User: The target is the heme ABC exporter ATP-binding protein CcmA from Bacillaceae.

Target sequence: MKELGNMLELRNMTKTLGDKLVLRNITLTLEKGEILAVIGPNGAGKSTFFKCTVGLLQPTSGEIYLNGKLVKKNSAEMKQRIGFLGHESFLYNNLSPLENLKFYGKLYKVKDLETKANELLKEVGLYLFRDIPIRSFSRGMMQRLAIARVLLPDPEILMLDEPHTGLDQEAVALLNTIILKKRESGTSILIISHDFEQVQALADRAAVLRKGKIVSAKRLGGEVSMAELKQWYEAEVKGT

Starting minibinder: MSKEEKTVVKELEKLIELIKESLEESEKIIKEILDKLEEDPNVSEEVIDLFRELGRDVIWVHMQMIAEVKEIIDYLQ

Predicted complex (target, then binder):
């Protein structure tokens, strides 16, 4: 029986910088329609892992497969099929939210662009600000707009680096609703996080990254309590 | 971190700001051109598609440059 389930596969993904071995033979899969959380302590390599996985940095060795196809350097598939939200929002600061979405939507030939852009602005709670230039936006407002930008082309894979950081309670709830809605529609989602409440609420599976290695993975599926999740994490980080 | 490494990190942060400024100016130019091309009935969709691809590539390369510089900053810290 052939497996139909992997959207993303990392095979022995390794990254060095200078004399430092930052990622050490990462082998990990993201299944179609799955929310996978990658958690770990500071210094574990989470930022480098994210950048390599989304295609912004080249691994030193190893392979990345997207929907069964080997990803080459500067692959059009990475650019077109993956939506990612990192630390940088990559928004055009002299434009309003609506102008930003229309600009990027034109580049990706988004269908029904005006309607879809306005709907996304309503979903992220920025519709009232749709015509105000974003230069003065708070980090939370910039994050909301960045989320809308990433969702606009309807990506098959959504990759989120610490997406809850800096958001108030209302914004966290909005983001989680969006993430769960996208998973329900079949989107595959990878989240880097240190926020166990959000991991427990969202993830189907979690993997622990420690000292550049994936040391353990655990199915959550709503059956693992917060106490169990934290206990498992502490054991894997301490290496006992 | 040495005094020299702190100075290098500060200069690398300046480099990131220059790359971001370059991205904004590039986006301005791309937007102006796309708007003109889309208004011209004599311009084929194939030509517009090539320019859309260029726009996406320019943005992607700037994202990659920022990621590379940040990786070095993280290494030094």
């Amino acid at each position: 029986m052939k497996e139909l389930g992997n959207m993303l596969e990392l095979r022995n993904m390794t990254k060095t910088l200078g004399d430092k071995l930052v990622l050490r033979n990462i082998t990990l899969t993201l299944e179609k329609g799955e929310i996978l959380a990658v958690i770990g302590p500071n210094g574990a390599g989470k930022s480098t892992f994210f950048k390599c996985t989304v295609g912004l940095l080249q691994p030193t060795s190893g392979e990345i497969y997207l929907n069964g196809k080997l990803v080459k350097k500067n692959s059009a598939e990475m650019k077109q099929r993956i939506g990612f939200l990192g630390h940088e929002s990559f928004l055009y600061n002299n434009l309003s939210p609506l102008e930003n979405l229309k600009f990027y939507g034109k580049l990706y030939k988004v269908k029904d662009l005006e309607t879809k852009a306005n709907e996304l602005l309503k979903e992220v709670g920025l519709y009232l600000f749709r015509d105000i230039p974003i230069r003065s936006f708070s980090r939370g407002m910039m994050q909301r707009l960045a989320i809308a930008r990433v969702l606009l082309p309807d990506p098959e894979i959504l990759m989120l680096d610490e997406p809850h950081t800096g958001l108030d309670q209302e914004a966290v709830a909005l983001l989680n609703t969006i993430i769960l809605k996208k998973r329900e529609s079949g989107t595959s989602i990878l989240i880097i996080s240190h926020d166990f409440e959000q991991v427990q609420a969202l993830a189907d599976r979690a993997a622990v990254l420690r000292k550049g290695k994936i040391v353990s993975a655990k199915r959550l599926g709503g059956e693992v309590s917060m106490a169990e999740l934290k206990q498992w994490y502490e054991a894997e980080v301490k290496g006992t | 971190m040495s005094k020299e490494e702190k100075t290098v990190v500060k200069e690398l942060e300046k480099l990131i700001e220059l790359i971001k400024e370059s991205l904004e100016e590039s986006e301005k130019i791309i937007k102006e051109i796309l708007d003109k091309l889309e208004e011209d009935p004599n311009v084929s969709e194939e030509v517009i598609d090539l320019f859309r691809e260029l726009g996406r590539d320019v943005i992607w390369v700037h994202m990659q440059m920022i990621a590379e510089v940040k990786e070095i900053i993280d290494y030094l810290q």

Expert: All structures and effects on binding here are computed predictions, not measurements.

User: The first trial swaps binder Arg52 to Glu and Met63 to Phe. On the target, Arg52 hydrogen-bonds to the Lys106 backbone and touches Leu107 and Lys109, while Met63 meets Phe84 and Phe90. Should I worry about binding?

Expert: Yes, it is predicted to worsen, so the starting design remains the template. Glu52 forms a salt bridge with target Lys109 but loses arginine's other contacts, while Phe63 keeps both aromatic partners. The lost contacts or the bulkier ring could be responsible.

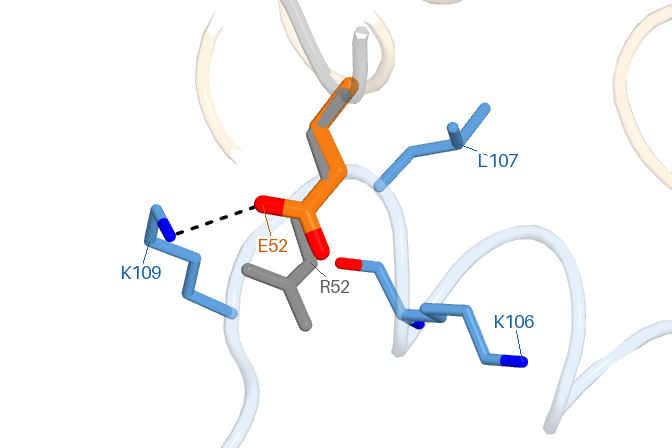
Arg52 to Glu, old side chain gray and new orange, with target Lys106, Leu107 and Lys109 in blue. Each close-up shows one of several predicted models, with close polar atoms joined by dashes; the text goes by what most predictions agree on, which may be fewer bonds.

User: Binder Glu27 touches target Tyr92 and Phe103 and hydrogen-bonds to Tyr104; Asp35 pairs with target Lys106. Would binding suffer with Glu27 to Leu and Asp35 to Trp?

Expert: No, it should hold steady, leaving the template unchanged. Leu27 keeps only target Phe103, and Trp35 finds no stable partner, suggesting those polar bonds are dispensable.

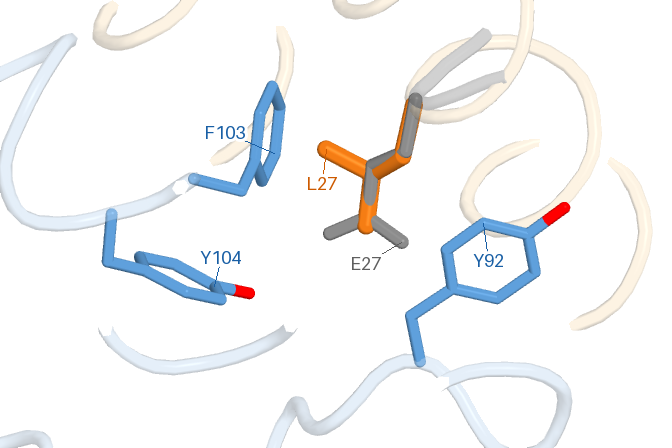
Glu27 to Leu, with target Tyr92, Phe103 and Tyr104.

User: What do you anticipate from Glu38 to Thr with Arg56 to Trp? Glu38 pairs with target Lys106; Arg56 lies against target Leu107 and Tyr108, hydrogen-bonding to the former's backbone.

Expert: Essentially no predicted change, so neither is kept. Thr38 only grazes target Lys106, while Trp56 covers target Tyr104, Leu107 and Tyr108. Added nonpolar contact may offset the lost polar bonds.

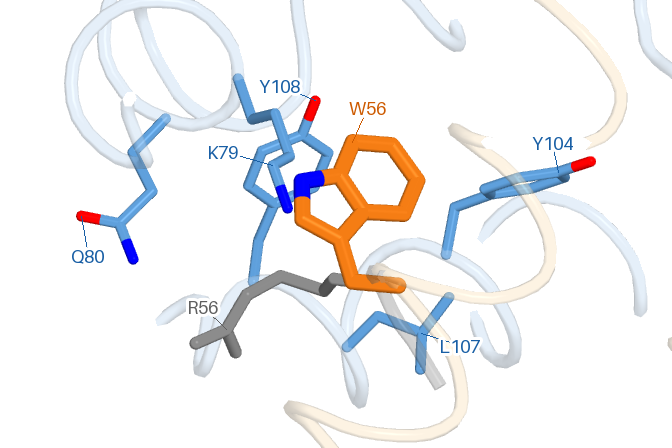
Arg56 to Trp, with target Tyr104, Leu107 and Tyr108.

User: Binder Trp60 rests against target Gly55, Leu56, Lys79 and Phe84. Could Trp60 to Phe wreck binding?

Expert: No, modelled binding is about the same, and the template stays. Phe60 reaches the same residues, so a smaller aromatic ring seems sufficient.

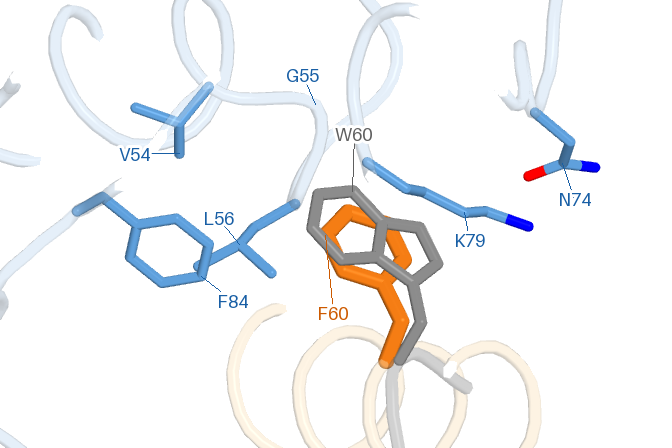
Trp60 to Phe, with target Gly55, Leu56, Lys79 and Phe84.

User: Would Met63 to Leu hurt, given methionine's contacts with target Phe84 and Phe90?

Expert: No, binding is expected to hold, and Met63 stays. Leucine keeps target Phe90 but loses Phe84, while binder Lys28 gains contact with target Tyr92. This aromatic patch apparently tolerates a shorter hydrophobic side chain.

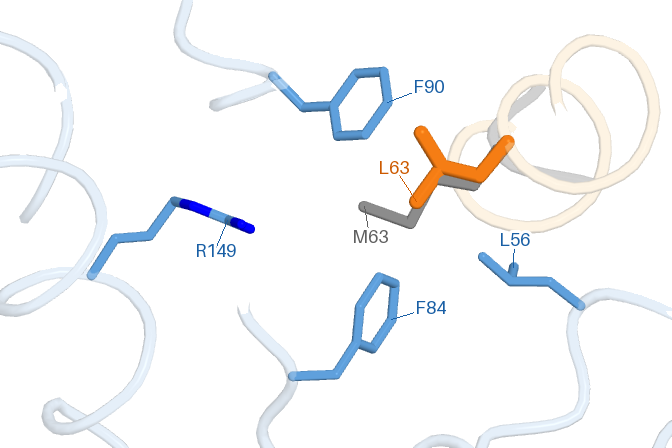
Met63 to Leu, with target Phe84 and Phe90.

User: What would Lys20 to Tyr with Ile30 to Val do? Lys20 forms a salt bridge with target Glu88, and Ile30 touches target Phe103.

Expert: Little to predicted binding, so neither carries forward. Tyr20 lies against target Glu88 and hydrogen-bonds to it, perhaps replacing the salt bridge, while Val30 still reaches target Phe103.

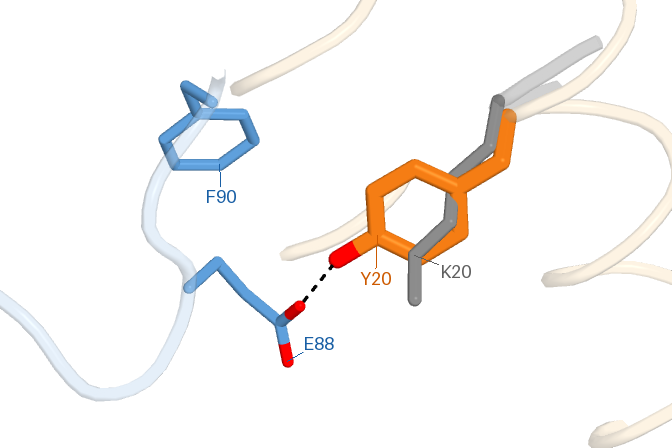
Lys20 to Tyr, with target Glu88 and Phe90.

User: Binder Glu24 hydrogen-bonds to target Asn93, and Lys70 pairs with target Glu88. Should Glu24 to Gln with Lys70 to Glu concern me?

Expert: No, binding is predicted to improve, and both enter the template. Gln24 hydrogen-bonds to the backbone of target Leu91 and Asn93 and touches Tyr92. Glu70 forms a salt bridge with target Lys51, which binder Ala67 now also meets, although the target's like-charged Glu88 remains close.

Unlike glutamate, glutamine's side chain can donate hydrogen bonds as well as accept them, which may suit this loop's backbone. The new charge pair could also help; the trial cannot separate the two.

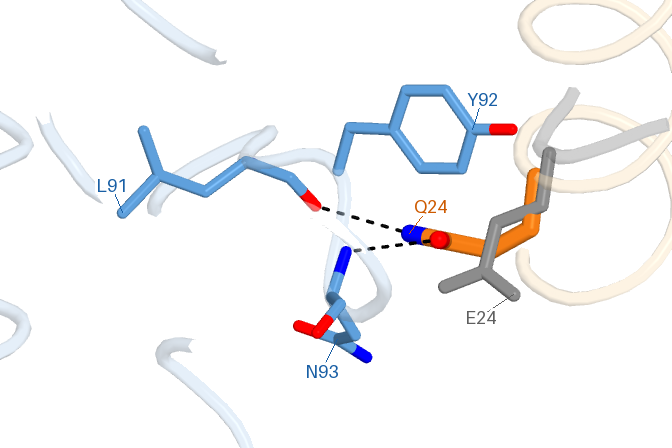
Glu24 to Gln, with target Leu91, Tyr92 and Asn93.

User: Would binding suffer from Ser22 to Asp and Lys28 to Arg? Ser22 has no lasting target contact, and Lys28 just brushes target Tyr92.

Expert: No, it holds steady in the predictions, and neither is adopted. Asp22 also lacks a partner, while Arg28 settles against target Tyr92, apparently adding little.

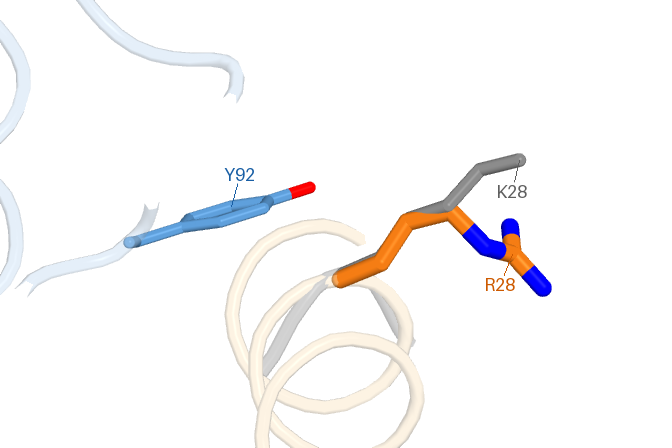
Lys28 to Arg, with target Tyr92.

User: Binder Asp57 pairs with target Lys79. Glu71 touches target Leu17 and Leu57, hydrogen-bonds to Thr48 and pairs with Lys51. What do you expect from Asp57 to Ala and Glu71 to Ile?

Expert: About the same computed binding, so the template stands. Ala57 loses contact, and Ile71 keeps only the two leucines. Binder Lys28 and Leu34 gain contacts with target Tyr92 and Lys106 respectively, possibly compensating for the missing polar bonds.

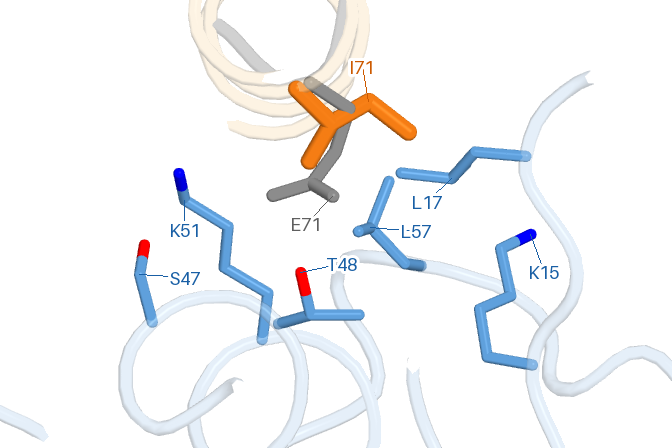
Glu71 to Ile, with target Leu17, Thr48, Lys51 and Leu57.

User: Binder Val61 makes no consistent target contact. Is Val61 to Ala a risk?

Expert: No, it is predicted to leave binding alone and is not kept. Alanine makes no stable contact either, which probably explains why.

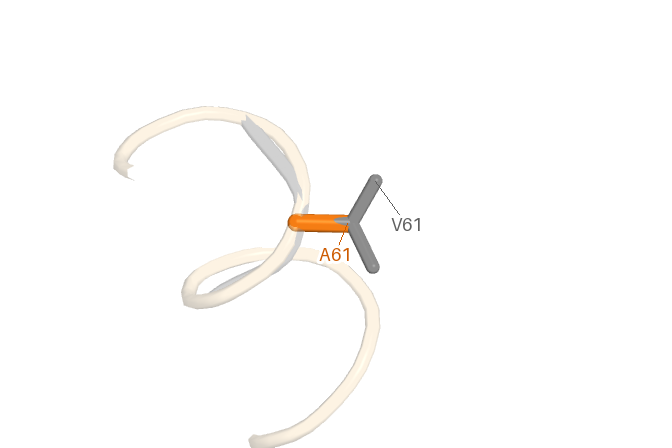
Val61 to Ala, with no target residue near enough to draw.

User: Would Glu38 to Asp with Glu71 to Thr weaken binding? Glu38 pairs with target Lys106, and Glu71 meets target Leu17, Thr48, Lys51 and Leu57.

Expert: No, modelled binding stays level, and the template is unchanged. Asp38 preserves the salt bridge, Thr71 keeps only the leucines, and binder Ala67 loses target Leu57. Again, Glu71's polar bonds appear dispensable.

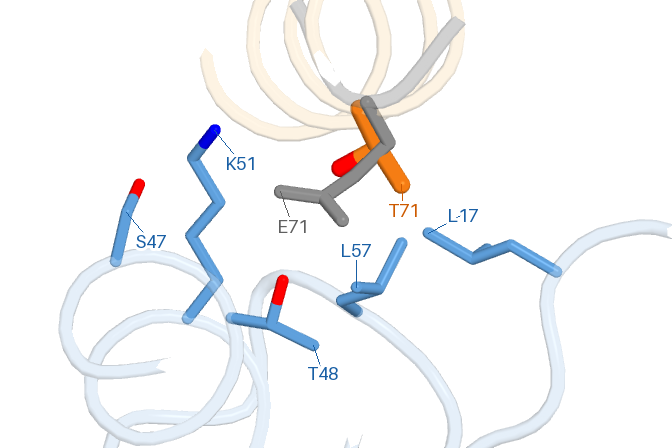
Glu71 to Thr, with target Leu17, Thr48, Lys51 and Leu57.

User: How would Glu27 to Met fare? The glutamate touches target Tyr92 and Phe103 and hydrogen-bonds to Tyr104.

Expert: An improvement is predicted, and Met27 joins the template. It keeps target Tyr92 and Phe103 without the hydrogen bond. Binder Lys28 and Ile59 pick up those respective rings, while binder Gln24 and Ile66 lose target Tyr92 and Phe90.

A flexible, uncharged side chain probably suits this aromatic patch better than a carboxylate, which is costly to bury. Leucine's failure to reach Tyr92 may explain why it brings no gain, though its companion swap clouds the comparison.

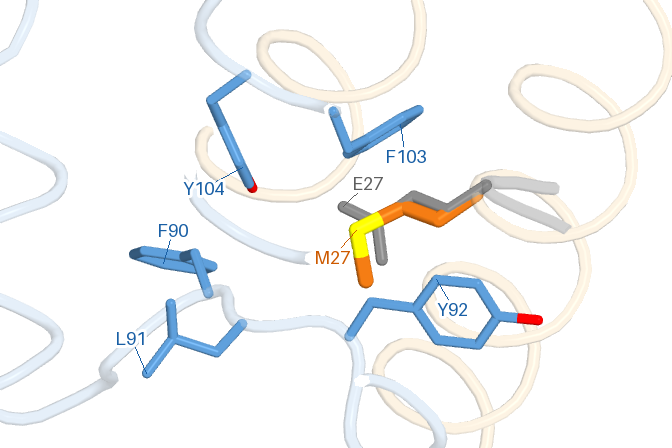
Glu27 to Met, with target Tyr92, Phe103 and Tyr104.

User: Should I fear Asp57 to Glu with Glu70 to Met? Asp57 pairs with target Lys79, and Glu70 with target Lys51, close to Glu88.

Expert: No, predicted binding hardly moves, and neither is retained. Glu57 keeps its salt bridge, Met70 only skims target Lys51, and binder Met27 and Leu34 gain contacts. At position 70, losing an attraction may be balanced by relieving repulsion from target Glu88.

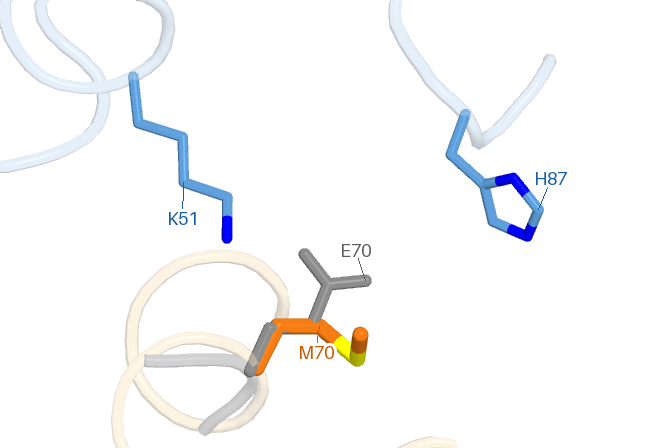
Glu70 to Met, with target Lys51 and His87.

User: In this template, Lys28 touches target Tyr92, while Glu71 hydrogen-bonds to target Thr48 and touches Leu57. Would Lys28 to Arg and Glu71 to Leu cost binding?

Expert: No, it is expected to hold, so the template stays. Arg28 keeps its partner, and Leu71 lies against target Leu17 and Leu57, seemingly an even trade of polar for nonpolar contact.

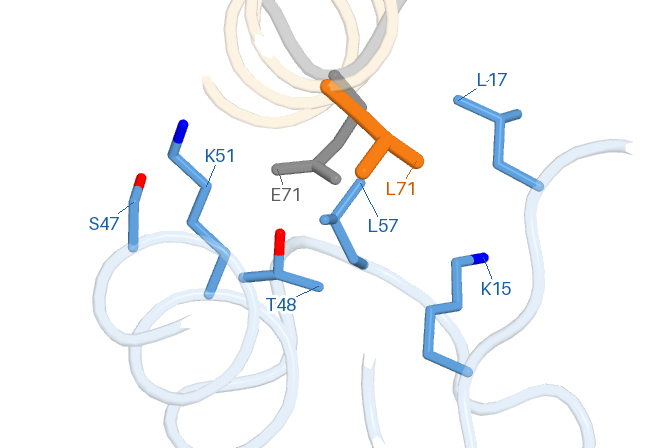
Glu71 to Leu, with target Leu17, Thr48 and Leu57.

User: What follows from Met63 to Ile with Ile72 to Leu? Met63 contacts target Phe84 and Phe90; Ile72 grazes target Leu17.

Expert: Essentially no change in computed binding, so neither is adopted. Ile63 keeps both rings and adds target Leu56, while Leu72 has no regular partner. Binder Leu34 and Tyr75 also gain contacts, so contacts alone do not explain the flat result.

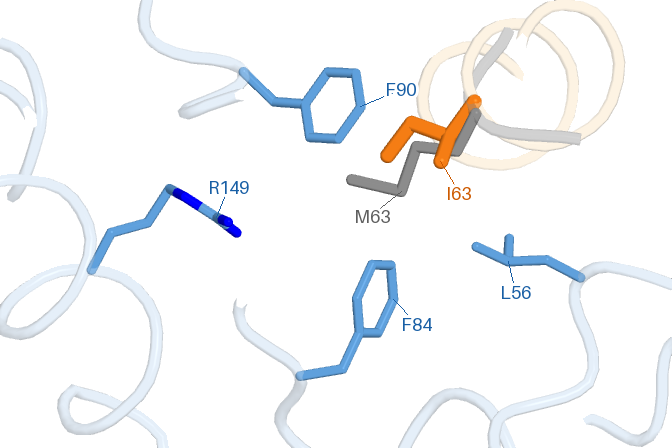
Met63 to Ile, with target Leu56, Phe84 and Phe90.

User: Binder Ser26 has no stable target contact. Is Ser26 to Ala cause for worry?

Expert: No, predicted binding is much the same, and Ser26 stays. Alanine does not engage the target either, so there is probably little to gain or lose.

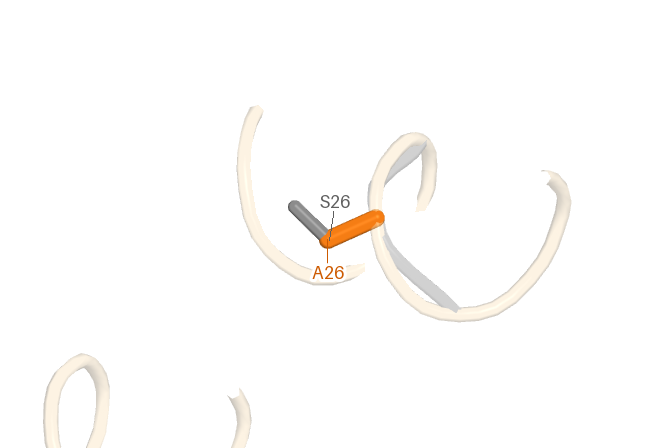
Ser26 to Ala, with no target residue close enough to show.

User: Which design comes out best?

Expert: The template carrying Glu24 to Gln, Glu27 to Met and Lys70 to Glu. It is predicted to bind far better than the start, with a confidently modelled interface.

Its sequence: MSKEEKTVVKELEKLIELIKESLQESMKIIKEILDKLEEDPNVSEEVIDLFRELGRDVIWVHMQMIAEVEEIIDYLQ

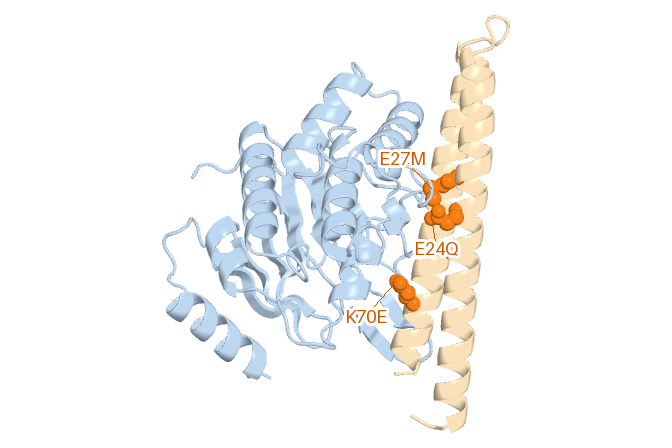
The whole complex, with the target pale blue, the binder pale orange and the changed side chains as orange spheres.

User: What does this target want from a binder?

Expert: The predictions favor hydrophobic side chains against its aromatic residues. On the binder's first helix, Met27 against target Tyr92 and Phe103 is the only gain traced to a single swap. On the second, Trp60 and Met63 together cover target Leu56, Phe84 and Phe90, with Phe tolerated at 60 and Leu or Ile at 63.

They also favor, as a pair, a neutral amide at binder position 24 for the target's loop backbone and an acid at 70 near target Lys51, although that acid appears replaceable. Salt bridges from binder positions 20, 35, 38 and 57 seem optional, position 71 accepts polar or nonpolar residues, and swaps at 22, 26 and 61 offer little.

Avoid combining Glu52 with Phe63. The safer predicted choice keeps Arg52 against the backbone of target Lys106 and a nonaromatic hydrophobic residue at 63.